Changing a nanobody against a DUF2267 domain-containing protein

The target is a DUF2267 domain-containing protein from Candidatus Liptonbacteria: MNGTSSRGDFAAQFDKALKNAFAKAGLSEADKELALRNLERALILNFCGRAHDLLSPEAQRQLEEKDLKTLDEAMKFLASALPQNKLREVFAAAVGEVMGDFIEKAGM

The starting nanobody, numbered sequentially rather than by an antibody scheme, is: QVQLQESGGGLVQAGGSLRLSCVASGRIYDDDLMVWFRQAPGKERKFVAAILLEYPFYAESVKGRFTISRDNAKNTVHLQMNSLKPEDTAVYYCHSLKSETGADYWGKGTQVTVSS

Predicted structure:
């Protein structure tokens, strides 16, 4: 809902917040970019992996055929294939697992 | 310019609970990254928990025991700490990373001491 996100969608807000955190970590620009790509890939894989068995057989087949390269693409696909409550639960679990590890390892 | 003030620390016996609060002097938005860190004597500051939008994240050592929450109407972030262990003894710091500007702000910390 736009009212709960006064400054844009989740994916854009998440990316911006992480870039700012990396600026504080003292990484080179190349290392920041690589870390962000690895994090986004980990989120996509975890999110889609958790969602897979909840999908219809047709949606499972479509997911297996797609090359989802961004979190936005993954969100758009899964939003079309899952009820909103399940989508939010699955994403929250993916974020919790992947982001906790990432922030801890980044020395934040 | 934002100032952060932690409260709710103290002395508690192992197995007990504490609830920390962090009050900001300015507005907190959902897209601001709000973080709790802790620093034990002689050790590096370590991540404890964070919240971005409605999604909390936790260090492995506190999962299932600690819960972070945010009340933007009150410009406050909370850390509910249950099943406390002596290893949780530290100064707990609130940290805000503003999405709009990239500016970060730190509180002065609140001491948590868990006795065996």
């Amino acid at each position: 809902m736009n009212g709960t996100s006064s400054r844009g969608d989740f994916a854009a807000q998440f990316d911006k917040a992480l870039k700012n955190a990396f600026a504080k970590a003292g990484l080179s620009e190349a290392d920041k970019e690589l870390a962000l790509r690895n994090l986004e890939r980990a989120l996509i894989l975890n999110f889609c992996g958790r969602a897979h068995d909840l999908l219809s057989p047709e949606a499972q087949r479509q997911l297996e055929e797609k090359d989802l390269k961004t979190l936005d693409e993954a969100m758009k696909f899964l939003a079309s294939a899952l009820p909103q409550n399940k989508l939010r639960e699955v994403f929250a679990a993916a974020v919790g697992e992947v982001m906790g590890d990432f922030i801890e390892k980044a020395g934040m | 310019q934002v100032q952060l003030q932690e409260s709710g620390g103290g002395l508690v016996q192992a197995g007990g609970s504490l609830r920390l609060s962090c009050v900001a002097s300015g507005r907190i938005y959902d897209d601001d990254l709000m973080v709790w860190f802790r620093q034990a004597p002689g050790k590096e500051r370590k991540f404890v928990a964070a919240i971005l939008l409605e999604y909390p994240f936790y260090a492995e050592s506190v999962k299932g025991r600690f819960t972070i929450s945010r009340d933007n109407a009150k410009n406050t972030v909370h850390l509910q700490m249950n099943s406390l262990k002596p290893e949780d003894t530290a100064v707990y710091y609130c940290h805000s990373l503003k999405s709009e500007t990239g500016a970060d702000y730190w509180g002065k910390g609140t001491q948590v001491t868990v006795s065996s």

All structures and outcomes here are computed predictions, not laboratory measurements.

1. What does Y55V do in the binder's CDR2? The tyrosine rests against F10, F91, A92 and V95, a hydrophobic patch on the target's helices. The change is predicted to weaken binding. The variant has no reliable placement on the target, probably because valine, though hydrophobic, is too short to cover the patch as a ring does.

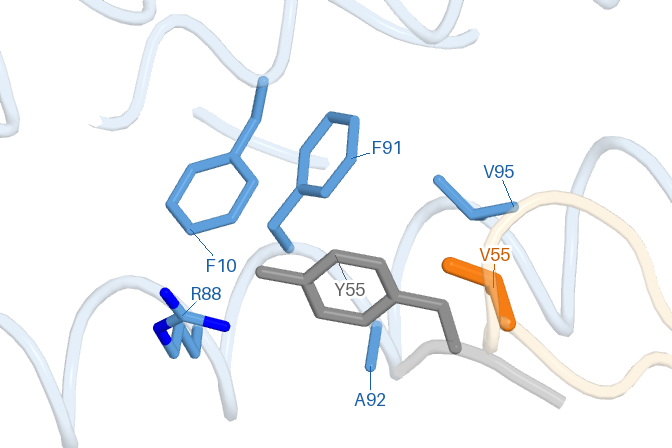
Y55V is shown with the old side chain in gray, the new one in orange, and target residues F10, R88, F91, A92 and V95 in blue. Throughout, dashed lines are the polar contacts of just the one model drawn; some don't hold up in repeat predictions, and the text doesn't count them.

2. How does G102F fare in CDR3? The glycine only grazes the target's N20 and K24. This variant underperforms the running best in silico. Its position on the target is uncertain; a bulky ring may suit these polar neighbors poorly, or the loop may need glycine's flexibility.

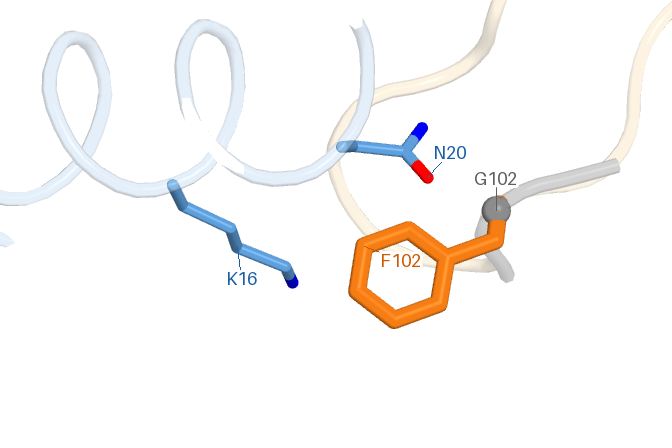
G102F is shown with target residues K16 and N20.

3. What about E100T, also in CDR3? The glutamate's backbone makes a hydrogen bond to the target's K16. The change is predicted to be harmful, and no dependable complex emerges. A backbone contact alone does not explain this, though threonine may reshape the loop or give up a useful negative charge near the lysine.

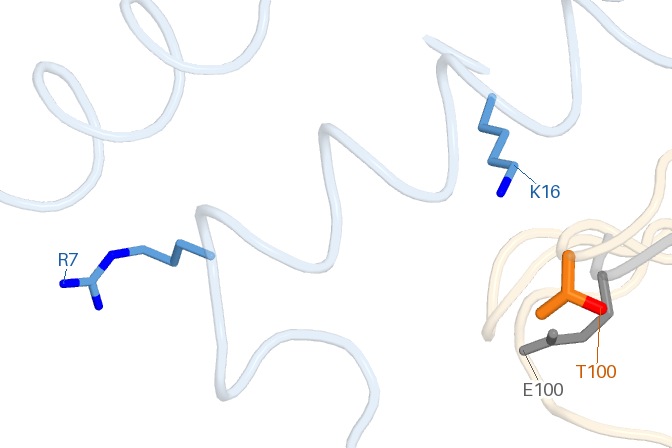
E100T is shown with target residues R7 and K16.

4. What follows from A59G in CDR2? The alanine brushes the target's E104. The variant scores about level with the running best and is not kept. Glycine makes the same faint contact, suggesting that the methyl group contributes little.

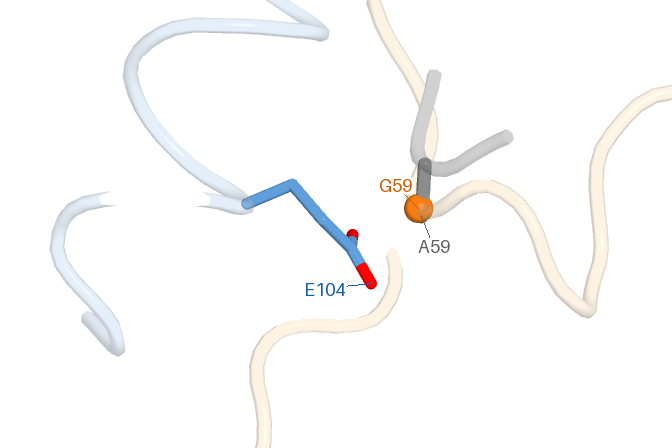
A59G is shown with target residue E104.

5. How does CDR1 respond to D30Y? The aspartate has no consistent contact with the target. The variant is inferior by the score and cannot be placed with confidence. The contacts offer no explanation, although exchanging a small acid for a large ring could alter the loop's shape.

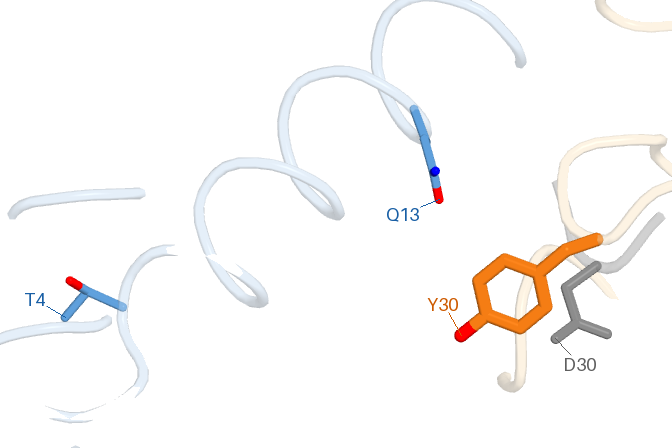
D30Y is shown with target residues T4 and Q13.

6. What is the effect of L33V in CDR1? The leucine lies just within reach of the target's A17. The change is predicted to diminish binding, and the modelled arrangement becomes unreliable. So light a contact hardly accounts for that; leucine may also support the neighboring binder loops.

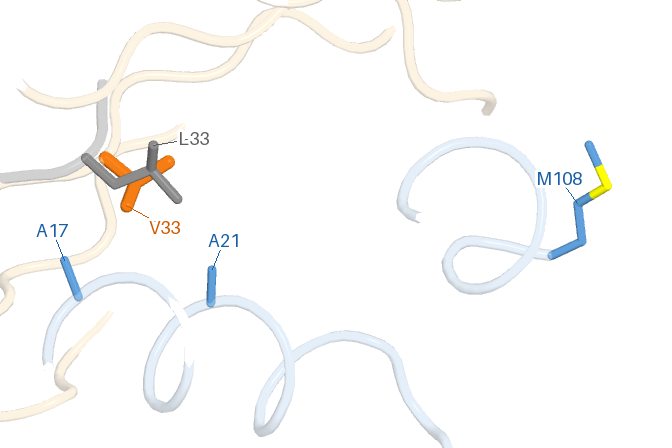
L33V is shown with target residues A17, A21 and M108.

7. Where does F57Q in CDR2 lead? The phenylalanine lies against the target's V95, M99 and I103. The variant underperforms in silico, with no convincing fit to the target. A polar amide is probably a poor substitute for a ring on this oily stretch of helix.

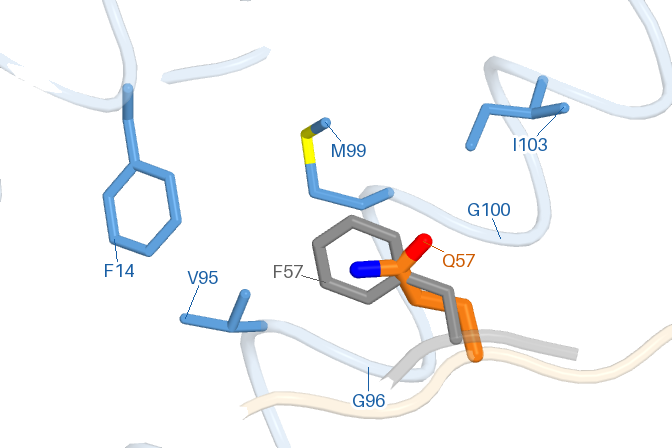
F57Q is shown with target residues F14, V95, G96, M99, G100 and I103.

8. What happens with S99Q in CDR3? The serine hydrogen-bonds through its backbone to the target's K16. The change is predicted to weaken binding. No clear binding mode remains, perhaps because glutamine is too long for a loop position so close to the target's helix.

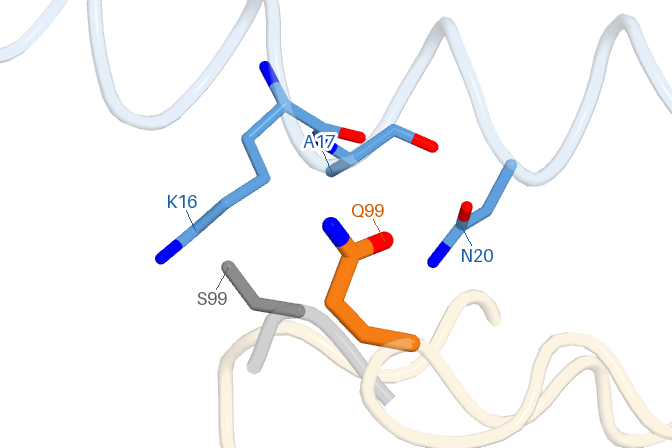
S99Q is shown with target residues K16, A17 and N20.

9. How does Y55R compare with the running best, still the starting design? The binder's tyrosine covers the target's F10, F91, A92 and V95. Arginine is predicted to be harmful, leaving the complex poorly defined. It would bring a charge onto a hydrophobic patch, near the target's own positive R88, which is the likely difficulty.

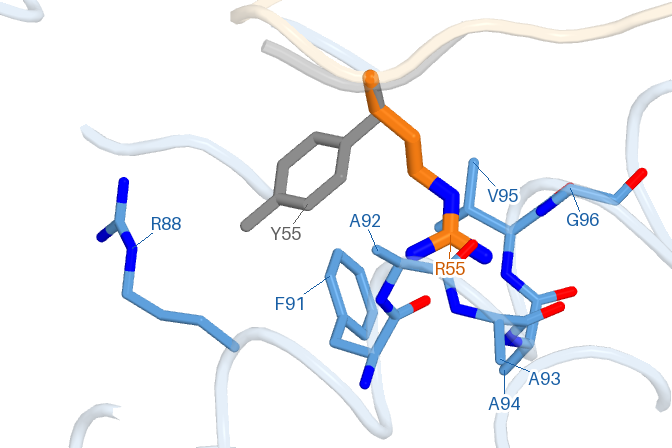
Y55R is laid onto the earlier design's pose, with target residues including R88, F91, A92 and V95.

10. And what of Y55F? The same tyrosine, set against the target's F10, F91, A92 and V95, loses only its hydroxyl. The change is predicted to strengthen binding, and the variant becomes the running best. The ring keeps F10, F91 and A92, though not V95. Elsewhere, the binder's L53 reaches the target's Q13, and the backbone of the binder's G102 hydrogen-bonds to K24. The patch seems to favor an aromatic ring without a polar tip.

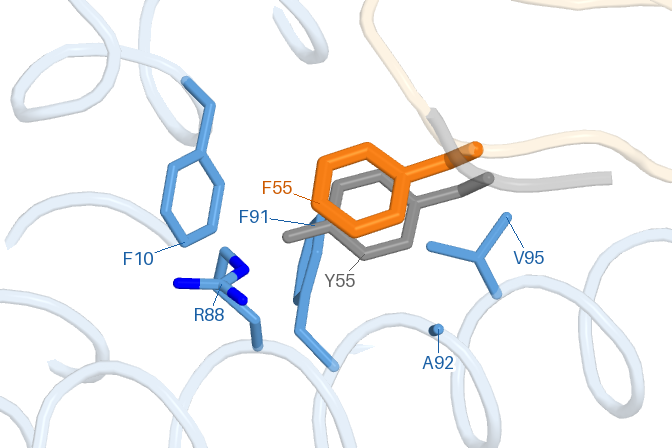
Y55F is shown with target residues F10, R88, F91, A92 and V95.

11. What does S99N do in CDR3? In the running best, the serine's backbone hydrogen-bonds to the target's N20. The variant is superior by the score, so N99 is carried forward with F55. Asparagine retains that bond, adds one to the backbone of the target's Q13, and nestles against K16 and A17. The binder's F55 also gains contact with V95. One carbon shorter than glutamine, asparagine plausibly places its amide against the helix without crowding it.

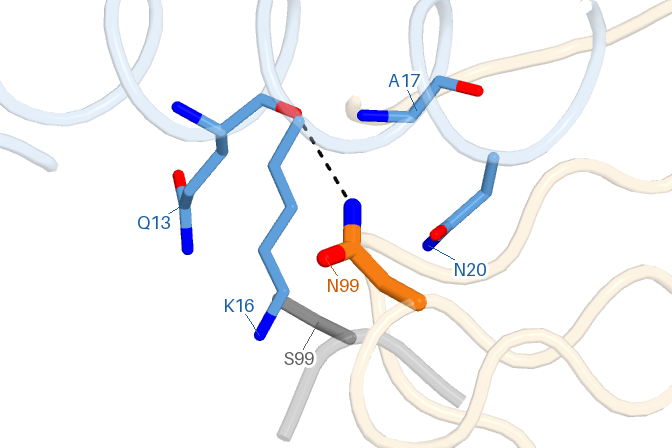
S99N is shown with target residues Q13, K16, A17 and N20.

12. How does L53A in CDR2 fare? The leucine sits against the target's F10 and Q13. The change is predicted to diminish binding sharply. The nanobody no longer docks reliably, probably because a lone methyl group cannot replace leucine's contact with the F10 ring.

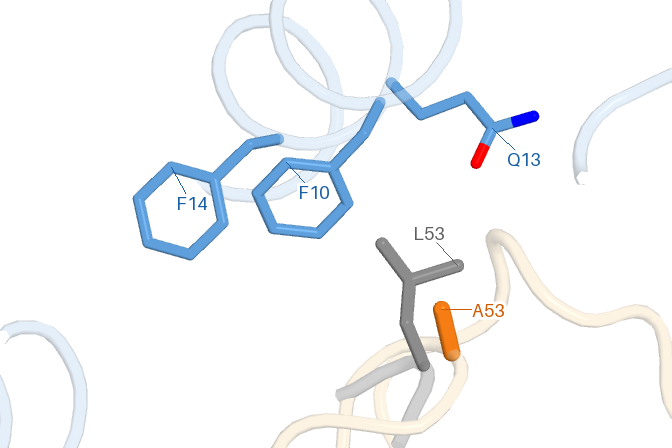
L53A is shown with target residues F10, Q13 and F14.

13. What does A59G do now that F55 and N99 are present? The binder's alanine still only skims the target's E104. The change is predicted to be harmless but brings no clear gain, so it is left out. Glycine keeps the marginal contact, again suggesting that this side chain matters little.

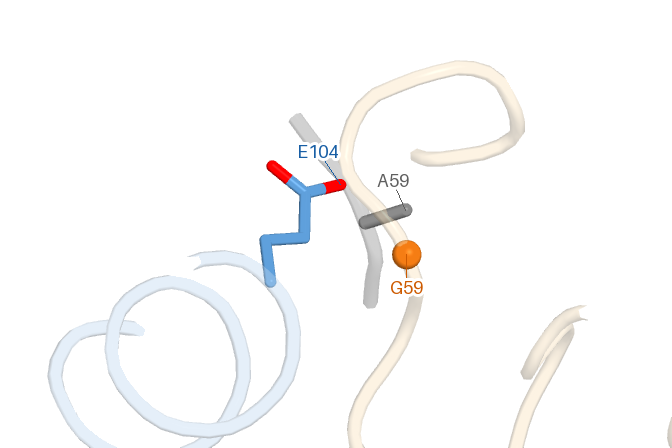
A59G is shown with target residue E104.

14. What comes of L52T in CDR2? The leucine presses against the target's F14 and A17. The variant is far inferior by the score and lacks a trustworthy placement. Threonine is shorter, branches next to the backbone and carries a hydroxyl, any of which could spoil the fit to this nonpolar surface.

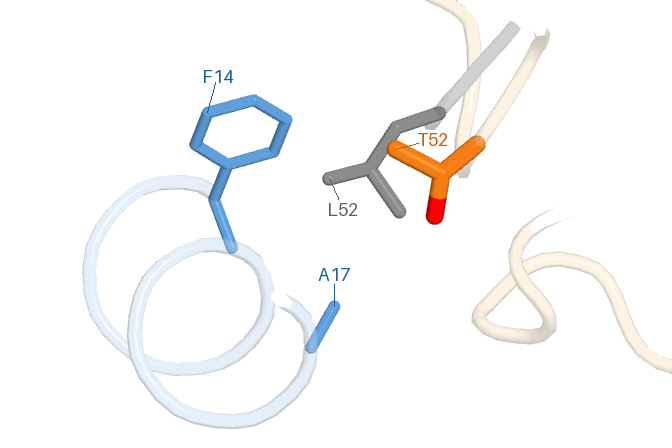
L52T is shown with target residues F14 and A17.

15. What about F55G? The binder's ring now meets the target's F10, F14, F91, A92 and V95. The change is predicted to weaken binding greatly, and no settled complex is found. Removing the side chain presumably leaves the patch unfilled and may loosen CDR2 as well.

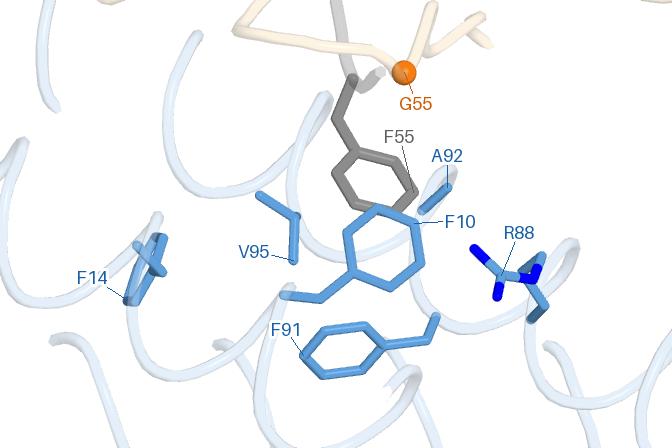
F55G is shown with target residues F10, F14, R88, F91, A92 and V95.

16. What is the effect of L97F in CDR3? The leucine lies along the target's N20, A21 and K24. The variant outperforms the running best in silico and replaces it. Phenylalanine keeps only A21, but the binder's L33, L52 and F57 gain contacts with the target's A21, L18 and F14, respectively. Meanwhile, the binder's D31 leaves Q13, and N99 loses both its Q13 hydrogen bond and its contact with K16. The larger ring may shift the nanobody slightly, trading contacts at the polar edge for closer hydrophobic packing.

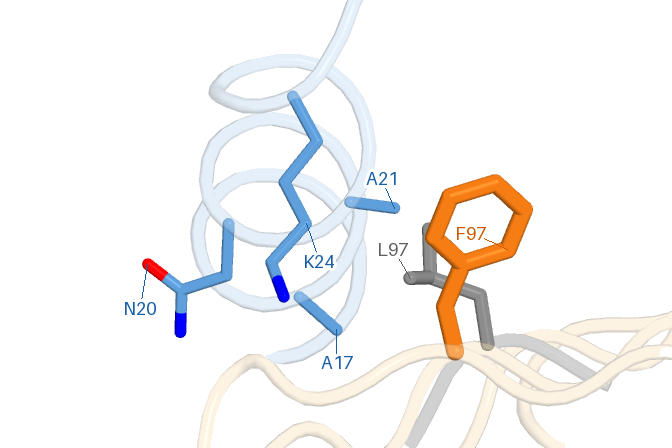
L97F is shown with target residues A17, N20, A21 and K24.

17. How does F57R fare in CDR2? The phenylalanine now spans the target's F14, V95, M99 and I103. The change is predicted to be very harmful, and the binder's position becomes uncertain. Like glutamine before it, arginine probably fails to supply the nonpolar surface these residues favor, and its charge would be costly to bury.

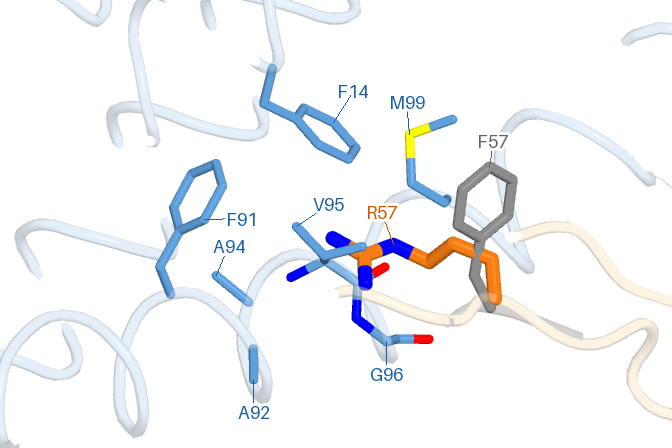
F57R is laid onto the earlier design's pose, with target residues including F14, F91, V95 and M99.

18. What does L52V do? The binder's leucine touches the target's F14, A17 and L18. The variant underperforms by a wide margin in silico, with no credible docking arrangement. Valine resembles threonine in shape but has no hydroxyl, so the two results suggest that leucine's reach and shape matter, beyond simply being nonpolar.

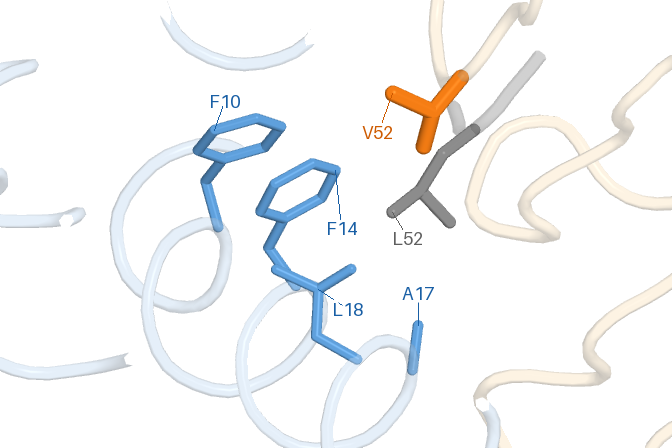
L52V is shown with target residues F10, F14, A17 and L18.

The best design overall carries Y55F, S99N and L97F. It is far superior to the start by the score, and its interface is predicted with confidence. Its sequence is: QVQLQESGGGLVQAGGSLRLSCVASGRIYDDDLMVWFRQAPGKERKFVAAILLEFPFYAESVKGRFTISRDNAKNTVHLQMNSLKPEDTAVYYCHSFKNETGADYWGKGTQVTVSS

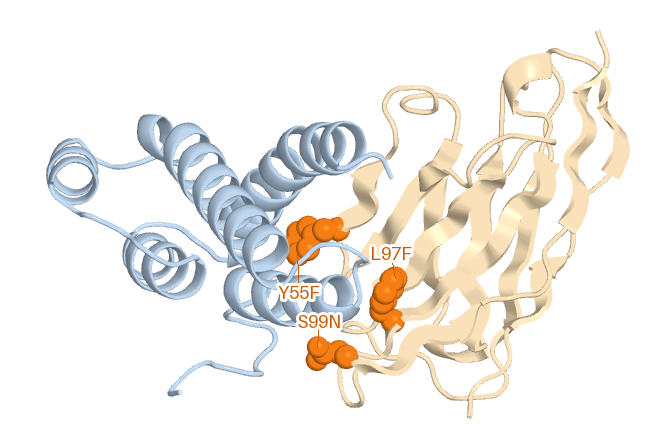
The whole final complex shows the target in pale blue and the binder in pale orange, with side chains that differ from the start as orange spheres.

What does this target want from a binder? The predictions favor a hydrophobic CDR2 set against its helices. The binder's F55 covers F10, F14, F91, A92 and V95, while F57 covers F14, V95, M99 and I103. Leucines suit binder positions 52, against F14, A17 and L18, and 53, against F10, Q13 and F14. In CDR3, the predictions favor phenylalanine at 97 over the target's small A21, where the binder's L33 also rests, and a short amide at 99 that touches A17 and hydrogen-bonds to N20.

Other modelled contacts go untested. The binder's E54 and D104 form salt bridges with the target's R88 and K24. In the framework, F37 and F47 meet the target's M108, F47 also meets I103, and K63 hydrogen-bonds to the backbone of the target's G96.

The predictions argue against shortening the binder's side chains at 52, 53 or 55, replacing the rings at 55 or 57 with polar or charged groups, and lengthening 99 to glutamine. They also favor leaving D30, L33, E100 and G102 as they are, although only one alternative is tried at each. Position 59 appears to accept alanine and glycine about equally.